Scientist: The target is a TumE family toxin-antitoxin protein from Spirosoma, and the binder is a nanobody.

The target's sequence is MKLRIEFIDESVLYTNEYITSTIRKYAFQWQTASDSWLVRWDNVPHFPKIASFPHHRHDYRTGQEVVTDSFDVVLIDVLIYIGDQLQKA

The starting nanobody is QVQLVESGGGLVQAGGSLRLSCVVSGSISSNYLMGWYRQAPGKQRELVAAIFSNGVTMYVDSVKGRFTISKDNAKKTVYLQMNSLKPEDTADYFCNLYGYGSSEYDVWGQGTQVTVSS

Structure prediction before any mutation:
């Protein structure tokens, strides 16, 4: 399932979820209106030293990629995060 | 106890308009996300549009520019104005209220059918 969700500030969330009876793979990528990356949540197993492996979060907002722990997020978790960030801006 | 009552569904010709309403009964938390999902036959329920308690809105691409979500806090009601309707908009439309912060709950309405004929 893939969606493109536009917020009031014209930022965009791209969603990609693949679910079977045995696996769930996901990527949620939040970008500015000009396609600059803000935050990405995914469970691609590239960071085995992260405590939450394979789940992790990329933060690009400081101009450098920062990879941190993330729980196994679903769409509603990501939407709440973005909504809170847009309120603070 | 929070309950949702949807209204405004029906049969309409392509290019037409409908306005869905979702009325909340009971107490609402100060932090919530409320919106509309739809489910077509043989498909999964998917987001259409939503609005946060703070007024932040979101839309999926397939409805952006045609649908408008809004709220009336005094009436505890969320609206979905659907313009330029297409046959592919045919679905059961469900209102959802997700409360978070000090208390957490996830409440669904029973749905209202929208049918768009060509």
């Amino acid at each position: 399932m893939k969606l493109r969700i536009e917020f009031i500030d014209e930022s965009v969330l791209y969603t990609n979820e693949y679910i079977t009876s045995t696996i769930r793979k996901y990527a949620f990528q939040w970008q500015t209106a000009s396609d600059s990356w803000l935050v990405r949540w995914d469970n691609v197993p590239h960071f085995p030293k992260i405590a939450s492996f394979p789940h992790h979060r990329h933060d690009y907002r400081t101009g450098q990629e920062v990879v941190t722990d993330s729980f196994d997020v679903v769409l509603i978790d990501v939407l709440i995060y973005i909504g809170d960030q847009l309120q603070k801006a | 106890q929070v309950q949702l009552v949807e209204s405004g569904g029906g049969l309409v010709q392509a290019g037409g308009s409908l306005r869905l309403s979702c009325v909340v009964s009971g107490s609402i938390s100060s932090n919530y996300l409320m919106g509309w999902y739809r489910q077509a036959p043989g498909k999964q329920r998917e987001l259409v549009a939503a609005i946060f308690s703070n007024g932040v809105t979101m839309y999926v691409d397939s409805v952006k520019g045609r649908f408008t979500i809004s709220k009336d806090n005094a009436k505890k009601t969320v609206y979905l104005q659907m313009n330029s309707l297409k046959p592919e908009d045919t679905a059961d439309y469900f209102c959802n209220l997700y409360g978070y912060g000090s208390s957490e709950y996830d409440v669904w309405g029973q749905g209202t059918q929208v049918t768009v004929s060509s």

Where do they meet?

Colleague: Along a target strand and the loop after it, R4 to I8, and a helical face carrying I76, L79, I80 and G83. Everything said here about structures and binding comes from computed predictions, not measurements. Numbering runs sequentially along each chain, without an antibody scheme.

Scientist: Suppose the nanobody's CDR2 carries T57I and Y59M. Is it a poorer binder?

Colleague: Yes, it is predicted to be poorer, so the start remains our working design. Before and after, position 57 hydrogen-bonds to target I8 and position 59 to target E6, backbone to backbone. Those bonds survive the new side chains, so the contacts don't explain the loss.

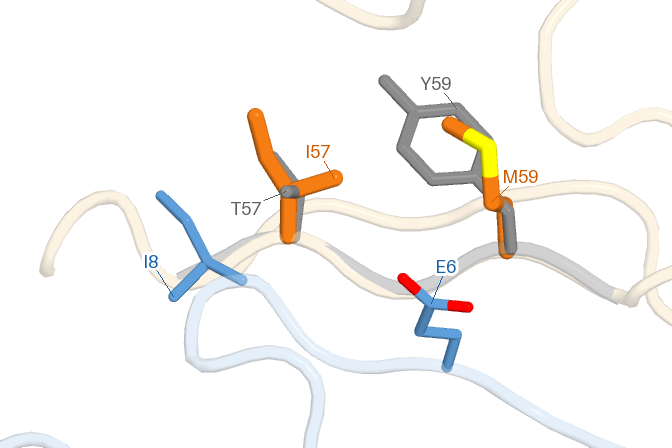
T57I and Y59M are shown with target E6 and I8, with old side chains gray, new ones orange and target residues blue. Throughout, dashed lines are the polar contacts of just the one model drawn; the discussion ignores those that don't recur across predictions.

Scientist: Does pairing G55Y with T57R in CDR2 sacrifice binding strength?

Colleague: Yes, predicted strength falls sharply. Binder G55 only grazes target I8, while T57 bonds to its backbone. The mutant has no reliable placement on the target. Larger side chains may disturb the loop, especially where flexible glycine is replaced, but neither mutation can be singled out.

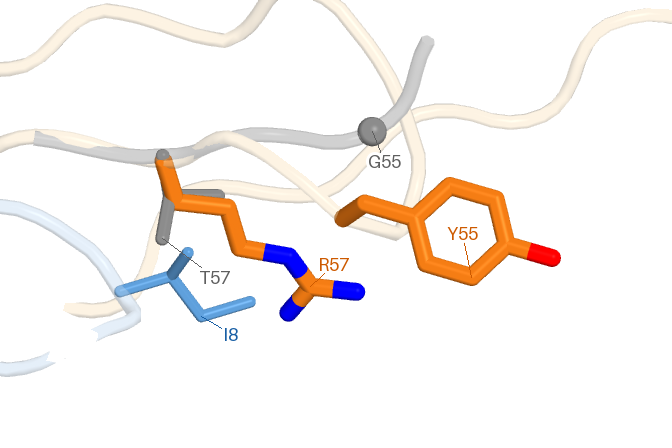
G55Y and T57R are laid onto the earlier design's pose beside target I8.

Scientist: Up, down, or flat: binding after Y100R in CDR3?

Colleague: Far down, in the prediction. The tyrosine rests against target I80, and with arginine no convincing complex emerges. A flexible, charged side chain is probably a poor substitute for a ring on that hydrophobic surface.

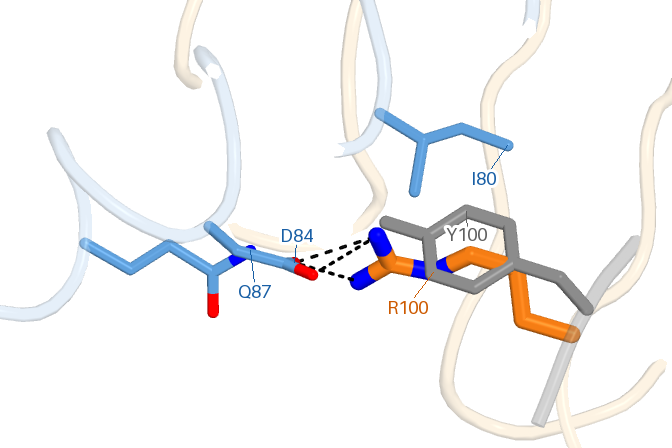
Y100R is shown with target I80, D84 and Q87.

Scientist: Is the CDR2 mutant M58L a stronger binder than the working design?

Colleague: Yes, it is predicted to be stronger, and it becomes the working design. Like methionine, leucine touches target I5, F7 and L79, bridging strand and helix. The partners are unchanged, so the gain may come from a less flexible side chain fitting the same oily hollow more snugly.

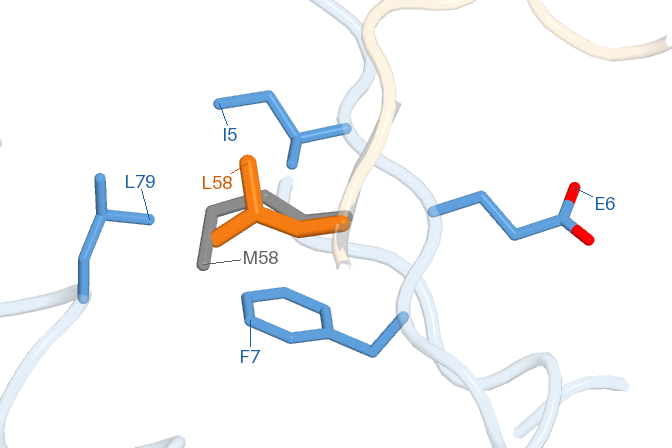
M58L is shown with target I5, E6, F7 and L79.

Scientist: Suppose F52L and L58V are added in CDR2. Does the nanobody become a poorer binder?

Colleague: Yes, much poorer as modelled. Binder F52 covers target L79, I80 and G83, whereas leucine reaches only G83. Valine at 58 keeps target I5 and F7 but also loses L79. New contacts from binder L33, E46 and L47 to target I80, M1 and L75, respectively, don't compensate. Shrinking both side chains may leave L79 poorly covered.

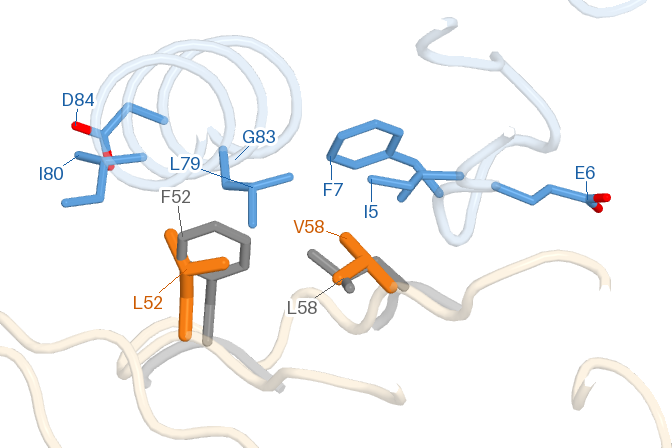
F52L and L58V are shown with target residues including I5, F7, L79, I80 and G83.

Scientist: Does F52W sacrifice binding strength?

Colleague: Yes, the computed loss is large. Tryptophan keeps target L79 and G83 but trades I80 for F7. The nanobody shifts, and its framework L47 leaves target I5. The larger ring seems to fit only by displacing other packing.

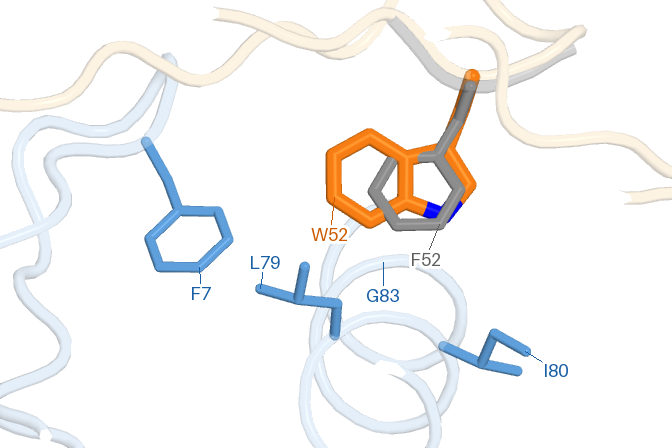
F52W is shown with target F7, L79, I80 and G83.

Scientist: Is binding up, down, or flat after S29P in CDR1?

Colleague: Flat, by prediction, so the working design keeps serine. Neither residue makes lasting contact with the target, and the loop apparently tolerates proline's restricted backbone.

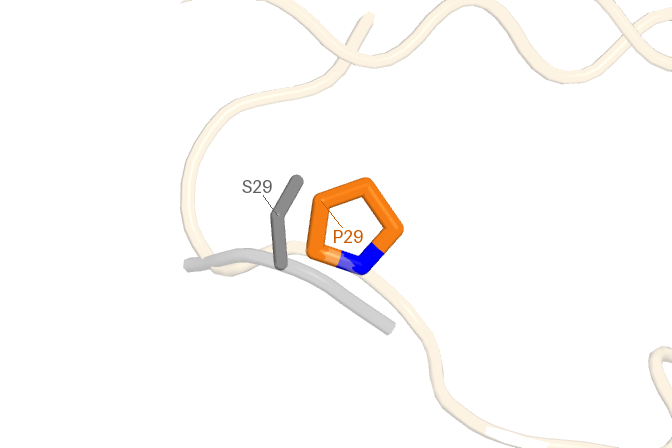
S29P is shown with no target residue near enough to draw.

Scientist: Is the T57K mutant stronger than the working design?

Colleague: No, it is expected to bind more weakly. The backbone bond to target I8 persists, and binder L33 gains contact with target I76, so the contacts offer no explanation. Threonine suits extended backbones and might help CDR2 lie along the target, though that is conjecture.

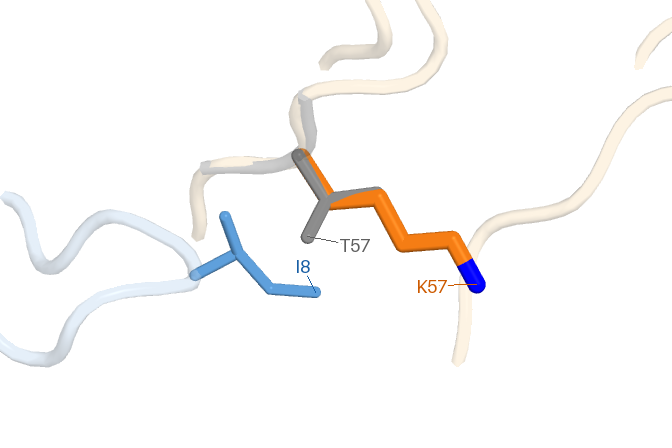
T57K is shown beside target I8.

Scientist: Suppose CDR2 has both F52Y and G55F. Is binding poorer?

Colleague: Yes, far poorer in the model. Tyrosine hydrogen-bonds to the backbone of target L79 and I80 and still touches I80 and G83, but no longer packs against L79. Binder F55, like glycine, only brushes target I8.

Elsewhere, binder V56 gains contact with target Q87, and binder Y100 bonds to target D84. However, binder L33 and L47 lose their packing against target L79 and I5, and binder N54 loses its bond to Q87. The new polar contacts may not repay the disrupted packing, and either mutation could be responsible.

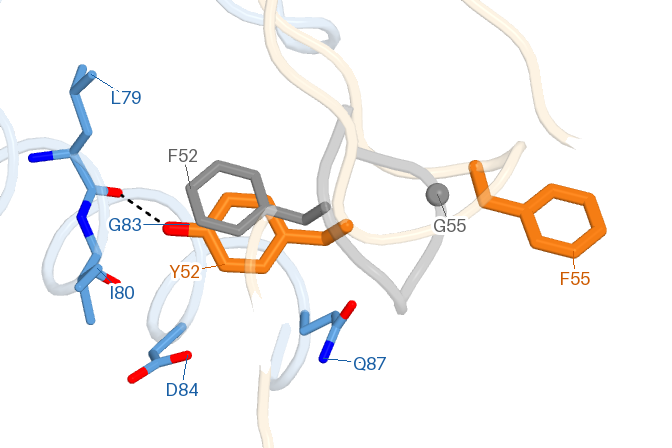
F52Y and G55F are shown with target L79, I80, G83, D84 and Q87.

Scientist: Does combining L33W in CDR1 with L58N sacrifice strength?

Colleague: Yes, a great deal of predicted strength. Both original leucines meet target L79, with L58 also against I5 and F7. The mutant's position is uncertain. Tryptophan could crowd the helix, while asparagine would bring a polar amide into nonpolar surroundings.

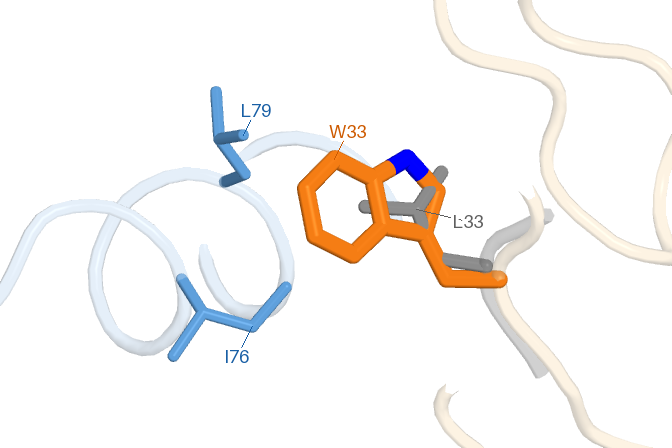
L33W is laid onto the earlier design's pose beside target I76 and L79.

Scientist: Up, down, or flat after Y98P in CDR3?

Colleague: Predicted binding goes steeply down. The tyrosine lies across target I76 and I80, and the mutant finds no dependable arrangement. Proline removes both the aromatic ring and a backbone hydrogen-bond donor, so packing and loop shape could each suffer.

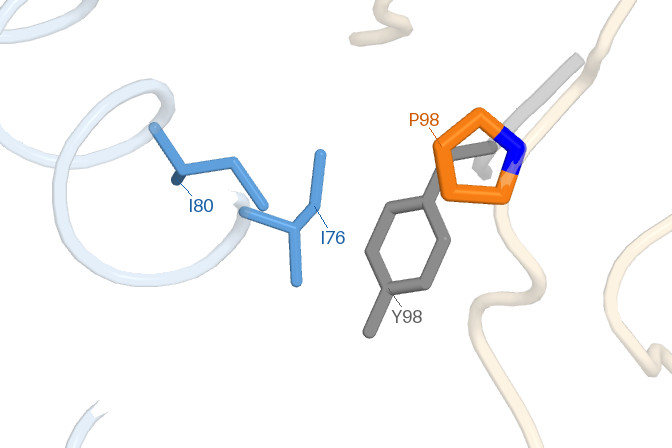
Y98P is laid onto the earlier design's pose beside target I76 and I80.

Scientist: Is a mutant with L58T and Y100L stronger than the working design?

Colleague: No, it is computed to be much weaker, with no trustworthy pose. Threonine would offer less nonpolar surface to target I5, F7 and L79, and leucine replaces the ring against target I80. Either could account for the loss.

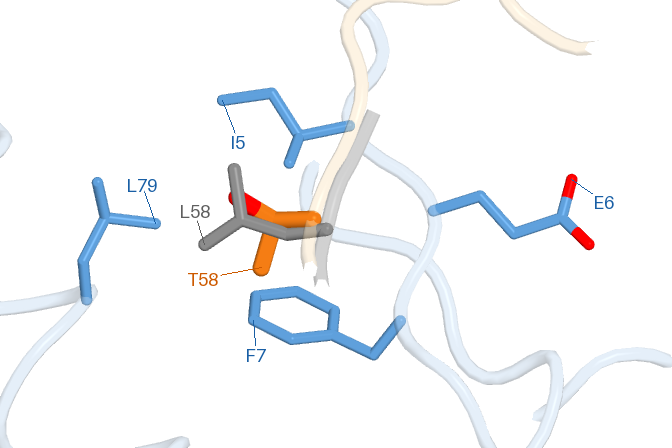
L58T is shown with target I5, E6, F7 and L79.

Scientist: Suppose F52G and L58K are present. Is this a poorer binder?

Colleague: Yes, it is predicted to be far poorer, and how it would sit is unresolved. Glycine removes the side chain covering target L79, I80 and G83, while lysine would bring a charge between I5, F7 and L79. Both plausibly undermine the hydrophobic center of the interface.

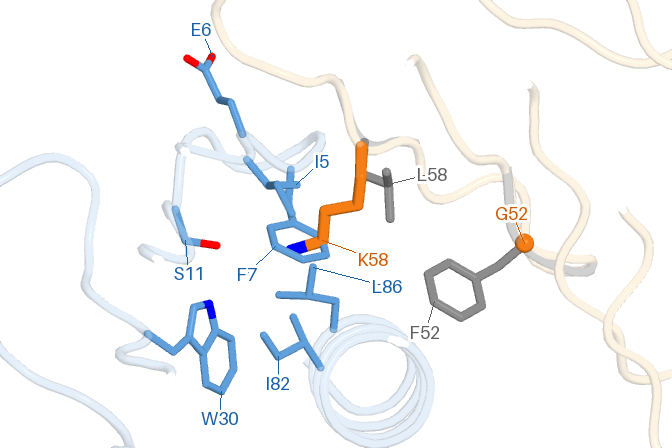
F52G and L58K are laid onto the earlier design's pose, with target residues including I5, F7, W30, I82 and L86.

Scientist: Do Y59F and Y100F together sacrifice binding strength?

Colleague: Yes, modelled binding weakens greatly, and no clear pose remains. Each mutation removes just a hydroxyl. Phenylalanine could in principle keep both the backbone bond from 59 to target E6 and the packing from 100 against target I80, so those contacts don't explain it. At least one hydroxyl seems to matter.

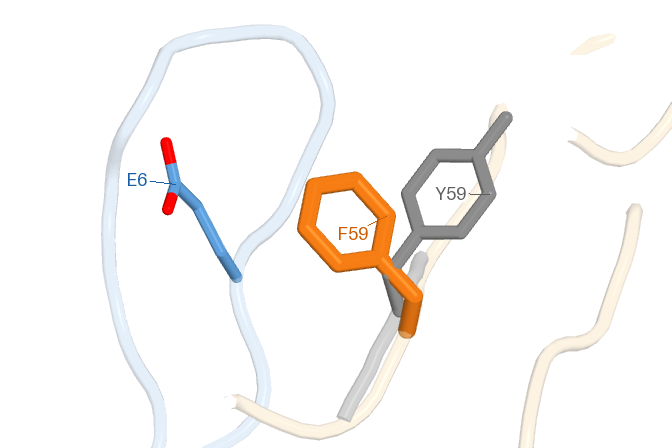
Y59F is shown beside target E6.

Scientist: Up, down, or flat: binding with S29P and F52L together?

Colleague: Up, according to the prediction, and both join M58L in the working design. Binder P29 has no steady target contact. Leucine at 52 keeps only target G83, but binder L33 gains target I80, binder V56 settles against G83, and binder N54 hydrogen-bonds to the G83 backbone.

Since glycine has no side chain, a smaller residue opposite may let CDR2 approach the helix more closely. S29P alone changes little, which points to F52L or the combination. It also suggests that the earlier loss with F52L and L58V involves the valine.

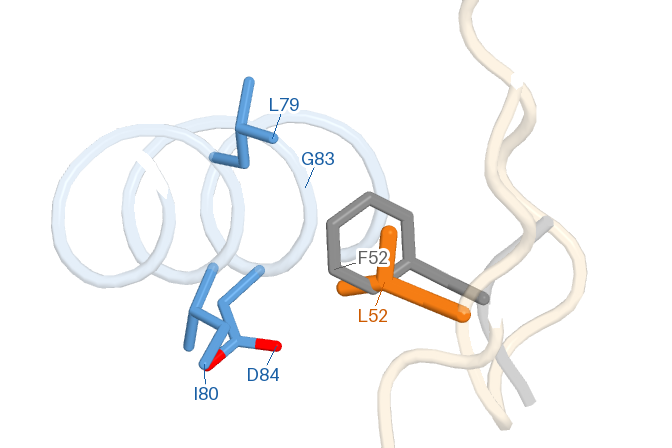
F52L is shown with target L79, I80, G83 and D84.

Scientist: Is the Y98H mutant stronger than this working design?

Colleague: No, predicted binding is about equivalent, so tyrosine stays. Histidine keeps target I76 but loses I80, and binder E104 comes near the similarly negative target D77. A smaller ring appears sufficient here, unlike proline.

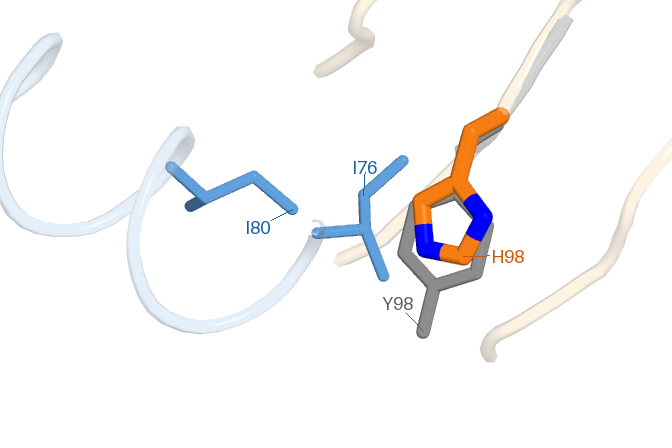
Y98H is shown with target I76 and I80.

Scientist: Suppose the nanobody carries L58G. Does it bind more poorly?

Colleague: Yes, the expected loss is large. Where leucine nestles against target I5, F7 and L79, glycine merely skims I5, E6 and F7. That probably leaves a cavity between strand and helix, and the working design keeps leucine.

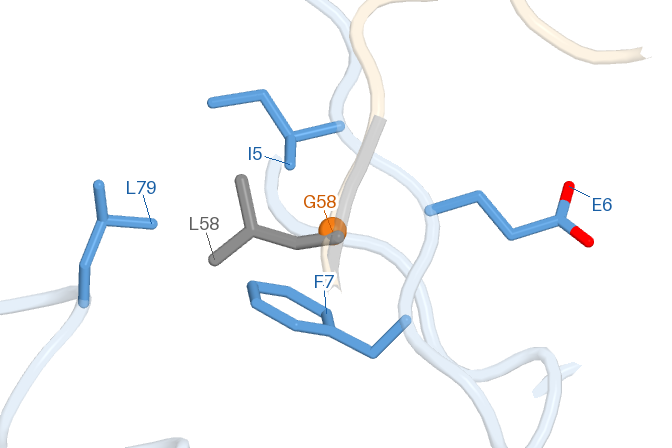
L58G is shown with target I5, E6, F7 and L79.

Scientist: Which design comes out best overall?

Colleague: The one carrying S29P, F52L and M58L. Its predicted binding is far better than the start's, though confidence in its interface is moderate.

Its sequence is QVQLVESGGGLVQAGGSLRLSCVVSGSIPSNYLMGWYRQAPGKQRELVAAILSNGVTLYVDSVKGRFTISKDNAKKTVYLQMNSLKPEDTADYFCNLYGYGSSEYDVWGQGTQVTVSS

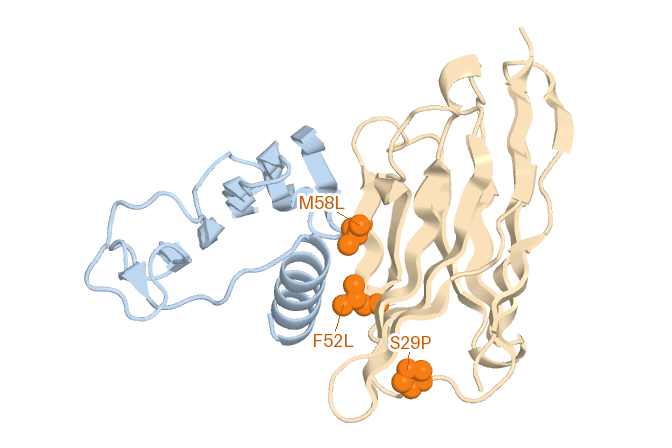
The whole final complex shows the target in pale blue and the binder in pale orange, with side chains that differ from the start as orange spheres.

Scientist: What does this target want from a binder?

Colleague: The predictions favor closely fitted hydrophobic packing bordered by hydrogen bonds. Leucine at binder 58 spans target I5, F7 and L79. Leucine at 52, in a design that also has P29 and L58, faces target G83, while binder L33 covers target I76, L79 and I80. In CDR3, they favor tyrosine or histidine at 98 against target I76, and tyrosine at 100, which in the final model touches target I80 and bonds to D84.

Around that center, the favored design keeps N54 and V56 against the helix. Its T57, Y59 and D61 pair with the target's backbone, and its D61 and K64 form salt bridges to target R4 and E6.

The predictions argue against glycine at 58, tryptophan at 52, lysine at 57, proline at 98 and arginine at 100. They also disfavor valine or polar residues at 58, bulky rings at 55 and removing the hydroxyls at 59 and 100, although that evidence comes only from paired mutations.